# Designing a Minibinder Against Prefoldin Subunit Beta: Worked Notes

The target is prefoldin subunit beta from Archaea, and the binder is an 85-residue minibinder.

Target sequence: MEKRQSSASGRAQQLIQQLQVLGERLSLFKQRKREIERALEELKELQQEEPEVYRFIGSSVLIKESKGEVIESLEEELPMIKSQIKTLERQTRAGRQQLGKLLREAEEGK

Starting binder sequence: SEEEEEEEEEEEKKERLIELLRLLLRAFDEFQEALDELEEAEEESPESPPSFGESPGEERAERNVRRAQRMSQYAASLVLDFLQQ

Predicted complex (target, then binder):
Amino acid sequence: MEKRQSSASGRAQQLIQQLQVLGERLSLFKQRKREIERALEELKELQQEEPEVYRFIGSSVLIKESKGEVIESLEEELPMIKSQIKTLERQTRAGRQQLGKLLREAEEGK
Amino acid sequence: SEEEEEEEEEEEKKERLIELLRLLLRAFDEFQEALDELEEAEEESPESPPSFGESPGEERAERNVRRAQRMSQYAASLVLDFLQQ
Repeated sequence: MEKRQSSASGRAQQLIQQLQVLGERLSLFKQRKREIERALEELKELQQEEPEVYRFIGSSVLIKESKGEVIESLEEELPMIKSQIKTLERQTRAGRQQLGKLLREAEEGK
Repeated sequence: SEEEEEEEEEEEKKERLIELLRLLLRAFDEFQEALDELEEAEEESPESPPSFGESPGEERAERNVRRAQRMSQYAASLVLDFLQQ
């Protein structure tokens, strides 16, 4: 015989925890989006091409590339970040709607 | 009687849960509004960056997002703590 509170409570806990994770991810992706947009604006305002080959730096193999290559890479990443933001916003909105349903059911004496 | 006390305790818990869920939903709605306002502020200030900085409107909107997110996380923790009792 299951406890009524523990079964419905478990679903509410999972929903709320999911919404917290979604909110954290959404903030991180929006921050990345702002970083990319700011970098693109700054790089495009620099008219001078700097013919630098980016060095490998650090623990991973990093190549410091020309301004044009950095712009191209950021312009490829930006739409993927925007798509992830839209997905996260839809999931957050859906979860908020489920919380609203739980609230309405509780208010109606269920 | 014991049955009446259990019924009153369940009703009090239900009322508390309703209060906490209302708080949480309000916090999520404010968080969503803050995110929308930040997006609008970013679109209205495309002349960045003459100085690398965010406009005052973007800075304010970003602070509002952080505050609203903290409020939503706090409200969620209150509900989770209540549900785990």

All structures and outcomes here are computed, not measured: each effect comes from comparing how a structure prediction model scores the interfaces.

1. The first mutant carries two swaps in the binder's helix 1, R22K and L24P, and the starting design is its parent. It is predicted to impair binding. In the parent, R22 lies against the target's L103 and forms a salt bridge with its E107, while L24 sits between target residues I16 and L99. K22 keeps the positive charge but only grazes L103 and E107, and P24 has just a faint contact with I16. Proline fits poorly inside a helix and is smaller than leucine, which probably contributes, though the two swaps are not separated. The parent stays.

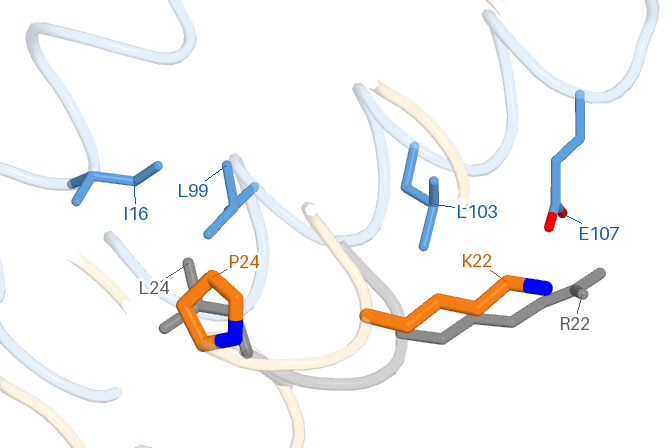
R22K and L24P, with the old side chains in gray, the new ones in orange and target residues I16, L99, L103 and E107 in blue. Here and below, any dashes link polar atoms that lie close in one sampled model; the text follows the consensus of the predictions, so the two can differ.

2. The next mutant combines E10D in helix 1 with A76R in helix 2. It underperforms the parent in silico. Residue 10 has no lasting contact with the target either way. A76 is a small residue resting on the target's Q20; R76 reaches both Q20 and I16, yet the neighboring L80 loses its contacts with target Q13 and Q17. A likely reading is that the long, charged arginine disturbs a spot suited to something small. The starting design remains the parent.

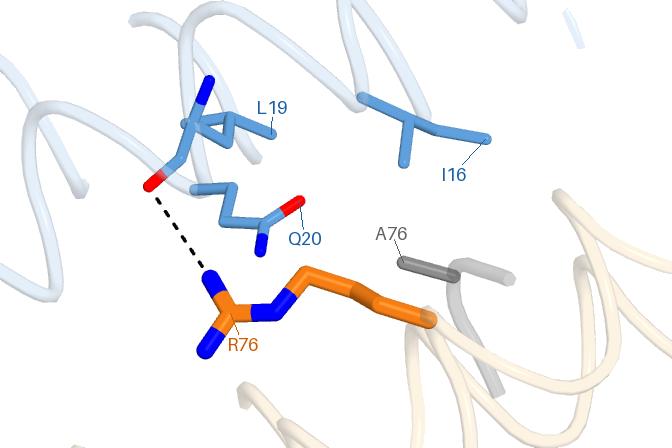
A76R beside target residues I16, L19 and Q20.

3. Here F28Y and Q32L are made together, both in helix 1. The mutant is predicted to improve binding by a large margin, and it becomes the new parent. F28 touches target L19 and L99; Y28 keeps L19 and now meets T92 and R96. Q32 has only slight contact with T92 and R93, whereas L32 lies firmly against T92, R93 and R96. Elsewhere, the binder's E39 gains a salt bridge with target K86. The added nonpolar surface of L32 may help, but the gain belongs to the pair, since neither swap is tested alone.

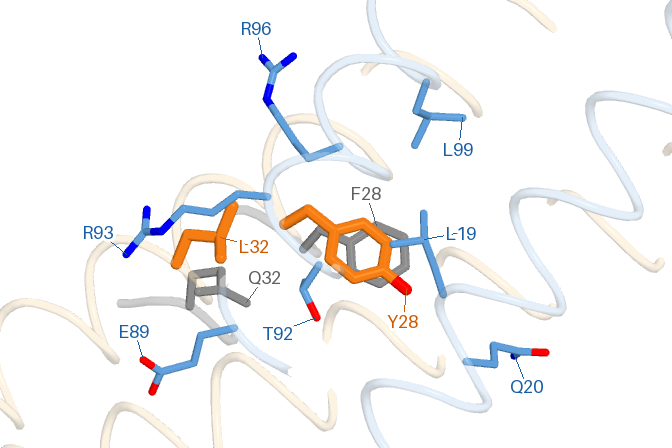
F28Y and Q32L with target residues L19, Q20, E89, T92, R93, R96 and L99.

4. This mutant takes E54K, in the loop between the helices, and Q69H, in helix 2. Computed binding is about level with the parent's. E54 has only a weak contact with the target's R34, and K54 instead forms a salt bridge with target E37. The side chain of Q69 hydrogen-bonds to the backbone of target G23; H69 keeps that bond and adds contact with G23 and E24. These gains look favorable on paper, and the contacts do not explain why they bring no net benefit. Neither swap is carried forward.

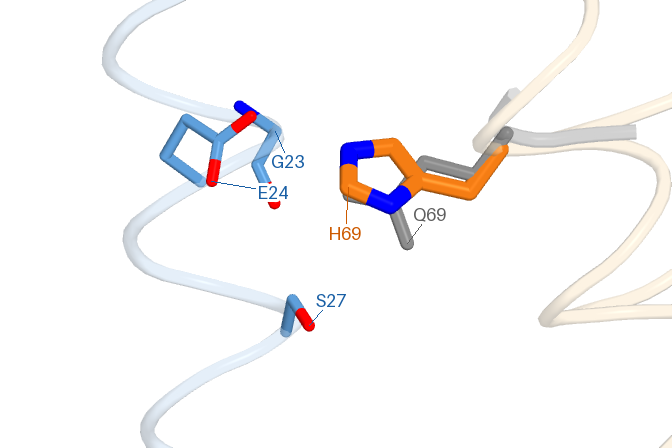
Q69H near target residues G23, E24 and S27.

5. Four swaps come together: E42M in helix 1, and E62L, L80Q and L83V in helix 2. Computed binding goes down. M42 gives up a salt bridge with target K33 and lies on R34 instead, while L62 loses E62's contact with R34. L80 had been resting on target Q13, I16 and Q17, but Q80 only brushes I16 and Q17; V83 likewise has a looser hold on Q13 than L83 did. The binder also shifts its placement. Losing nonpolar surface at 80 and 83 probably matters, but the share of each swap is unknown. The parent is unchanged.

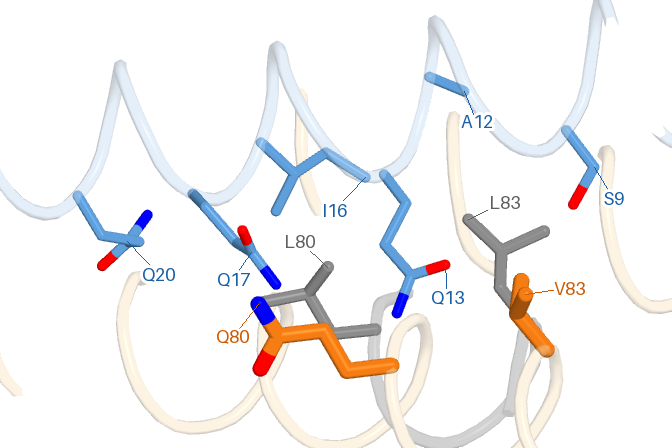
L80Q and L83V with target residues S9, A12, Q13, I16, Q17 and Q20.

6. Now K14L, F31W and P46I in helix 1 join Q69H in helix 2. The mutant outperforms its parent in silico, and all four swaps are carried into the new parent. L14 settles against target K110, where K14 had little contact. W31 trades F31's contact with L26 for contacts with G23 and T92. H69 rests on G23 without the earlier hydrogen bond, and residue 46 has no lasting contact before or after. Replacing K14 removes a positive charge near the positive K110, a plausible help, but the credit stays with the group.

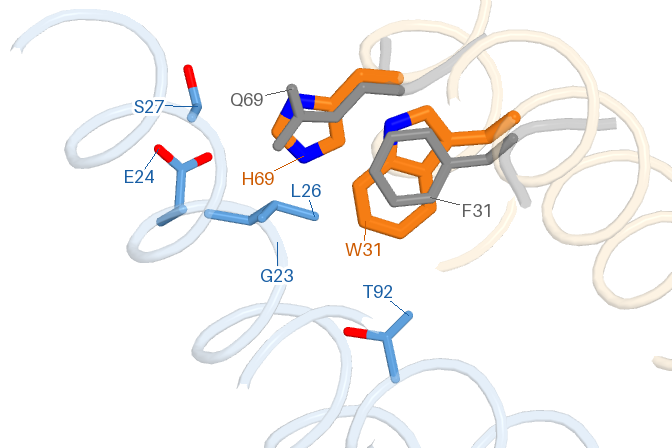
F31W and Q69H with target residues G23, E24, L26, S27 and T92.

7. Against this new parent, the mutant has L24I and L35F in helix 1, and E62K and Q84L in helix 2. It is predicted to impair binding. I24 keeps target I16 but loses L99, while F35 holds the same L26 and K30 as leucine did. E62 had a salt bridge with target R34; K62 puts a second positive charge beside it. L84 is as loosely placed as Q84. The charge reversal at 62 is a reasonable suspect, though it is not isolated. The parent stays.

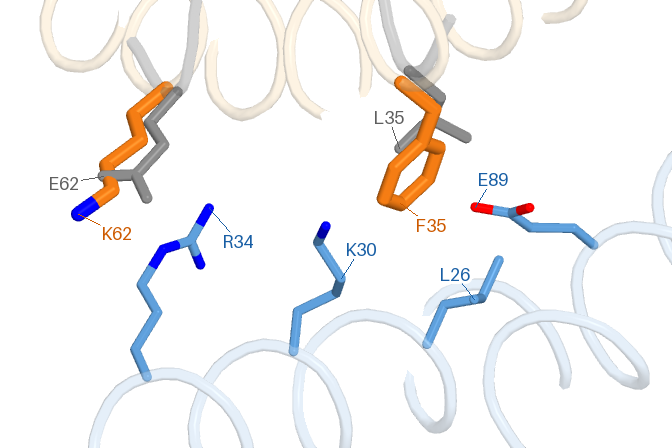
L35F and E62K with target residues L26, K30, R34 and E89.

8. The next mutant swaps L24F, D36N and E42L in helix 1, and L80F in helix 2. Computed binding barely moves. F24 still meets target I16 and L99 and adds L19 and Q20. N36 replaces a salt bridge with R93 by a hydrogen bond to K30, and L42 gives up its salt bridge with K33 for contact with R34. F80 keeps all of L80's partners: Q13, I16 and Q17. The binder's placement shifts, and L25 loses G100 and L103. Perhaps the new nonpolar contacts offset the lost charge pairs. The parent is kept.

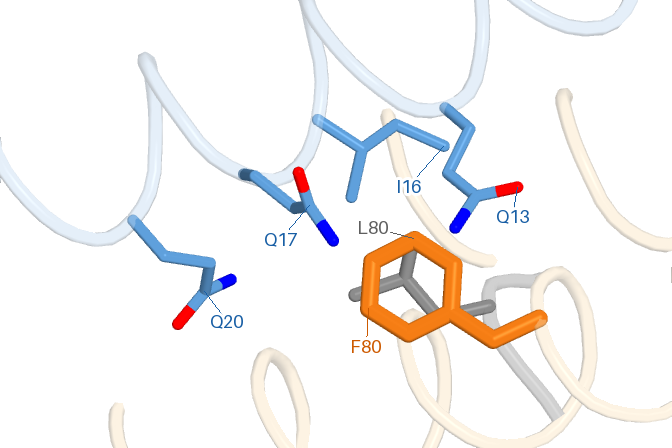
L80F with target residues Q13, I16, Q17 and Q20.

9. This mutant has E15D, Y28F and D29A in helix 1, plus F52G in the loop. It underperforms in silico. D15 forms a salt bridge with target K110, where E15 had only lain against it. F28 leaves L99 but touches L19, T92 and R96. A29 loses D29's salt bridge with R96, G52 loses F52's contact with E41 and E45, and L25 no longer meets R96. Alanine cannot pair with a positive charge, so the loss at 29 may contribute, but four swaps are entangled. The parent does not change.

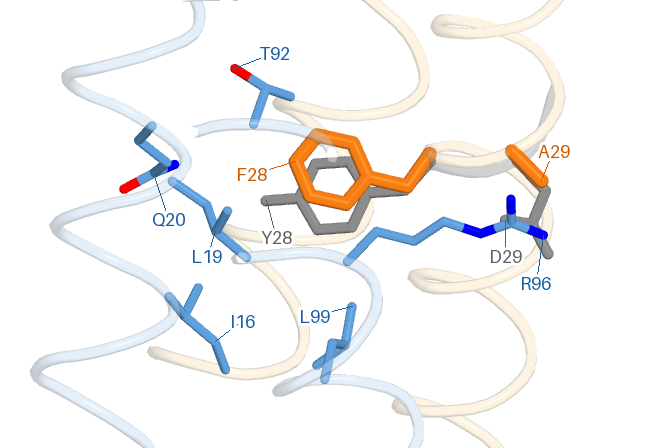
Y28F and D29A with target residues I16, L19, Q20, T92, R96 and L99.

10. Here R22M and L35W in helix 1 are paired with E62N and V79F in helix 2. Computed binding falls sharply. M22 keeps contact with target L103 but loses the salt bridge with E107; N62 loses the one with R34 and hardly reaches it. W35 holds the same L26 and K30 as leucine, and F79 adds A12 to V79's contact with I16, while L80 loses Q17. The two missing charge pairs probably count, and the larger side chains do not make up for them. The parent stays in place.

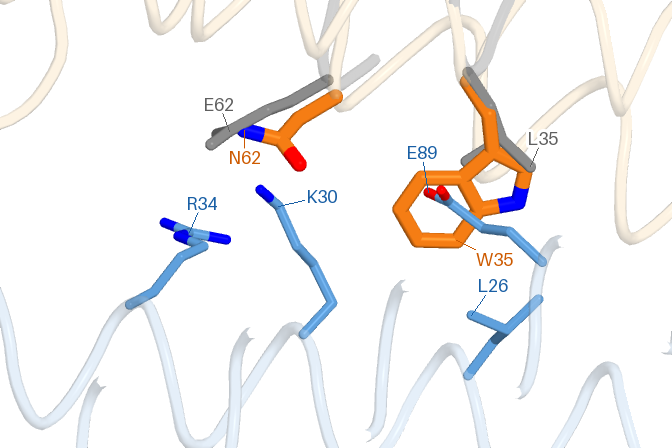
L35W and E62N with target residues L26, K30, R34 and E89.

11. Two helix 1 swaps, L24F and L35M, make up this mutant. It is predicted to bind about as well as the parent. F24 again spans target I16, L19, Q20 and L99. M35 keeps L26 and K30 and adds G23 and S27. In exchange, L25 loses G100, Y28 loses L99 and W31 loses T92. Both new side chains are nonpolar like the leucines they replace, which may be why they are tolerated. Neither is carried forward.

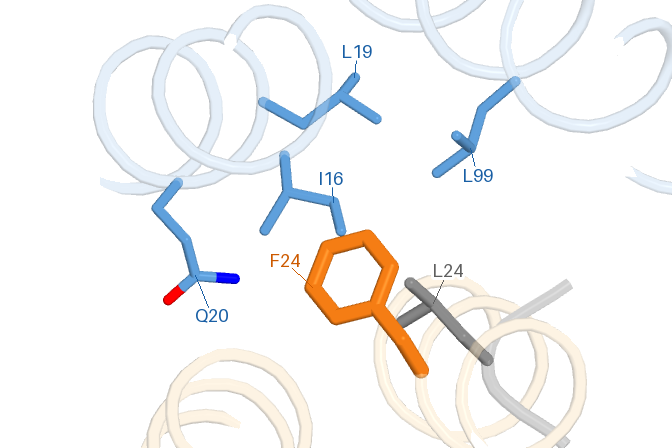
L24F with target residues I16, L19, Q20 and L99.

12. This mutant pairs E54K in the loop with Q84A in helix 2. Computed binding is again much the same. K54 now sits near two positive target residues, R34 and R38, and A84 gives up Q84's slight contact with Q13 and Q17. F52 also loses E41 and E45, and E62 no longer lies against R34. Like charges near one another would normally be unwelcome, so the contacts leave the flat result unexplained. The parent is retained.

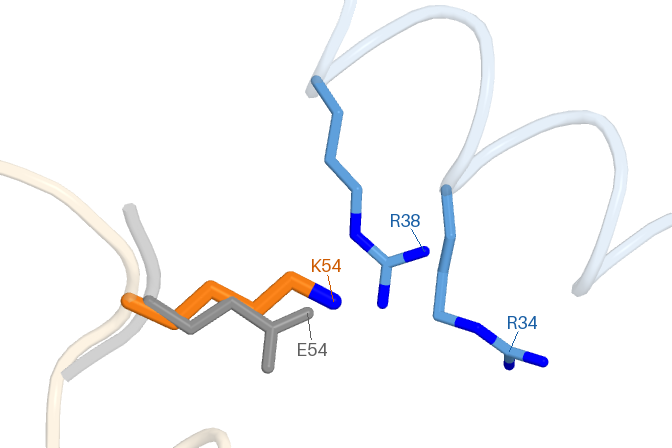
E54K near target residues R34 and R38.

13. The swaps are E15F and L25Q in helix 1, E54D in the loop and V79Q in helix 2. The mutant is predicted to impair binding. L25 touches target R96, L99, G100 and L103; Q25 keeps only R96, to which it also hydrogen-bonds. F15 loses K110, D54 has no lasting contact, and Q79 stays on I16. The loop loses F52's contacts with E41 and E45, along with the hydrogen bond from G53's backbone to E41. Putting a polar side chain among L99 and L103 is a likely cost. The parent holds.

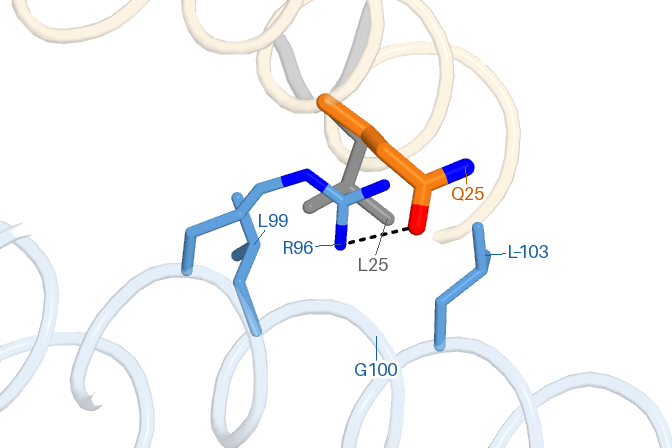
L25Q with target residues R96, L99, G100 and L103.

14. L24F in helix 1 returns, this time with E54K in the loop. The mutant performs on a par with its parent in silico. F24 makes the same broader set of contacts, with target I16, L19, Q20 and L99, and K54 has no steady partner. The binder's placement shifts: the side chain of Y28 gains a hydrogen bond to the backbone of L19 but loses L99, and L25 loses G100. Gains and losses may simply balance. The parent is unchanged.

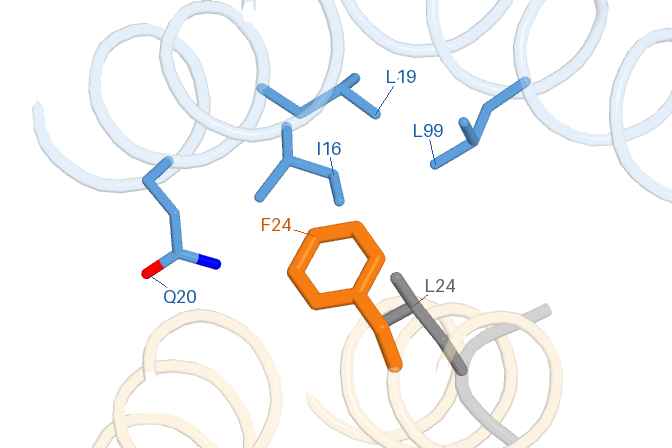
L24F, seen in the mutant with E54K, beside target residues I16, L19, Q20 and L99.

15. L24F is now combined with E15D, also in helix 1. There is no clear change in computed binding. D15 turns a simple contact with target K110 into a salt bridge; both residues are acidic, so the exchange is mild. F24 gains L19 and Q20 as before, and D29 gains contact with R96, while L25 loses G100 and W31 loses T92. As in the previous mutant, new contacts seem to be paid for with old ones. The parent remains.

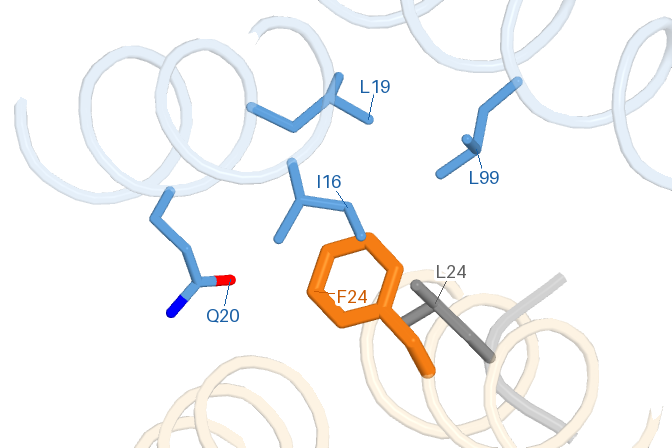
L24F, seen in the mutant with E15D, beside target residues I16, L19, Q20 and L99.

16. Four swaps again: F52G and E54K in the loop, H69K and Q84S in helix 2. Computed binding goes down. H69 rests on target G23; K69 leaves it for a salt bridge with E24 and a hydrogen bond to S27. G52 loses E41 and E45, K54 lies near the positive R34 and R38, and S84 touches nothing steadily. K69's new polar bonds evidently do not rescue the mutant, and the contacts do not show which swap does the harm. The parent stays.

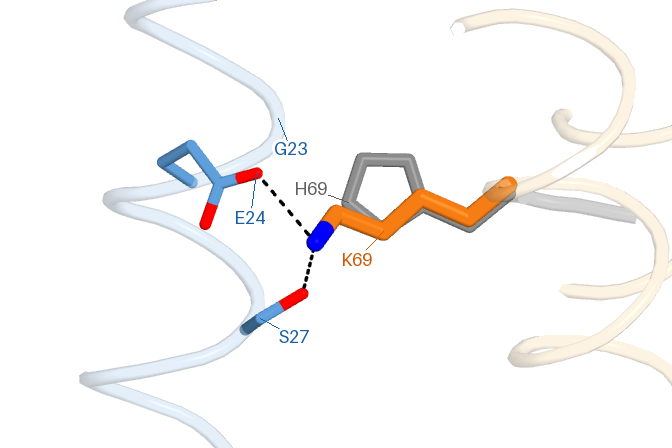
H69K with target residues G23, E24 and S27.

17. This mutant has I18A and E42P, both in helix 1. It underperforms its parent in silico. I18 lies against target L103, A106, E107 and K110; A18 has only light contact with the first three. P42 loses the salt bridge with K33, and the loop's contacts with E41 disappear as well. Alanine offers much less nonpolar surface than isoleucine, and proline is a poor helix residue, so either could contribute. The parent is kept.

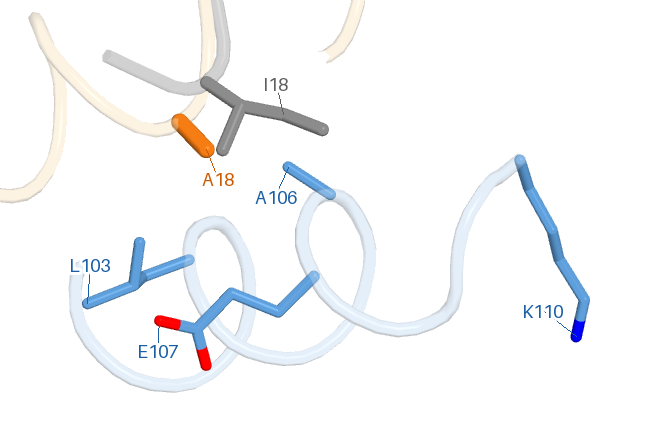
I18A with target residues L103, A106, E107 and K110.

18. E6A and E8L in helix 1, F52G in the loop and S77Q in helix 2 are made together. Predicted binding stays about where it was. Residues 6 and 8 have no lasting contact before or after, and Q77 touches target Q20 as lightly as S77 did. The one clear loss is F52's contact with E41 and E45. A nonpolar ring beside two acidic residues may add little, which would fit this result. The parent does not change.

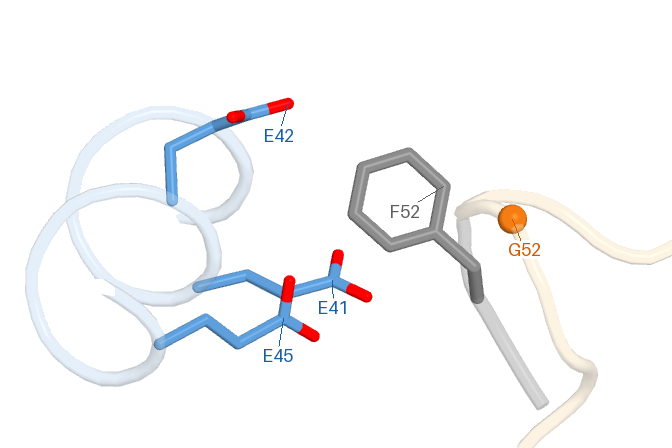
F52G near target residues E41, E42 and E45.

19. The swaps are E15Q in helix 1 and E54P in the loop. The mutant neither gains nor loses appreciably in computed binding. Q15 has a weaker hold on target K110 than E15, while P54 gains contact with R34. F52 loses E41 and E62 loses its contact with R34. Losing the negative charge at 15 appears affordable here, perhaps because the contact with K110 is a minor one. The parent stands.

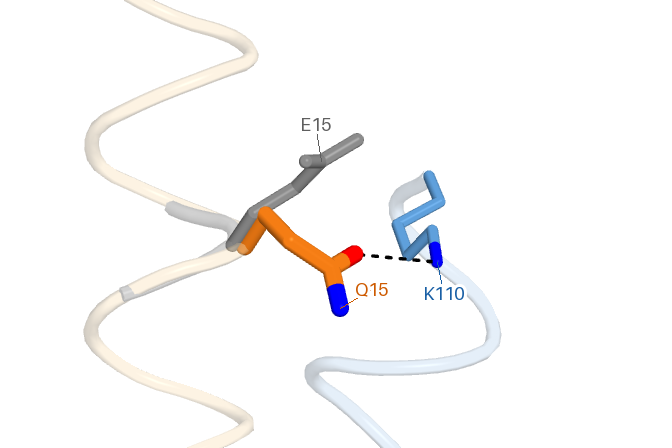
E15Q near target residue K110.

The best design overall is therefore the mutant of paragraph 6, which combines its four swaps with F28Y and Q32L and is predicted to be far better than the start.

Final binder sequence: SEEEEEEEEEEEKLERLIELLRLLLRAYDEWLEALDELEEAEEESIESPPSFGESPGEERAERNVRRAHRMSQYAASLVLDFLQQ

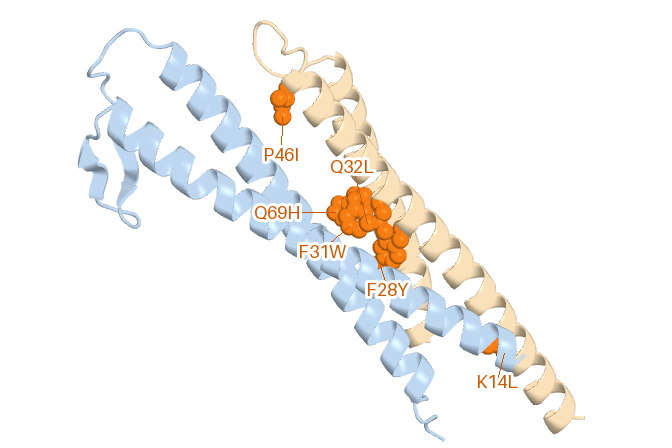
The whole final complex, with the target in pale blue, the binder in pale orange and side chains that differ from the start as orange spheres.

What does this target want from a binder? The predictions favor a nonpolar face on helix 1. I18, L21 and L25 meet the target's L99, L103 and A106 region, and alanine at 18 or glutamine at 25 appears only in weaker mutants. Position 24 accepts leucine or phenylalanine; proline and isoleucine there occur only in mutants that lose ground. Y28 and L32 arrive with the largest gain, as a pair, and W31 with the second, as part of a group.

On helix 2, the predictions favor a small residue at 76, valine at 79 and a large nonpolar residue at 80, where phenylalanine does as well as leucine but glutamine does not appear to.

Charge matters in places. Arginine at 22 suits the target's E107, and glutamate at 62 suits R34; every replacement tried at either position sits in a weaker mutant, though always alongside other swaps. Aspartate at 29, facing R96, is supported by a single mixed mutant.

Other positions are forgiving. Residue 15 tolerates aspartate or glutamine, 54 tolerates lysine or proline, and 52 can be glycine, each in at least one mutant that holds level. What to avoid, on these predictions, is proline within helix 1, polar side chains in the nonpolar face, and positive charge beside R34 at position 62. A new contact is no guarantee of a gain: several mutants add contacts and still stand still or fall back.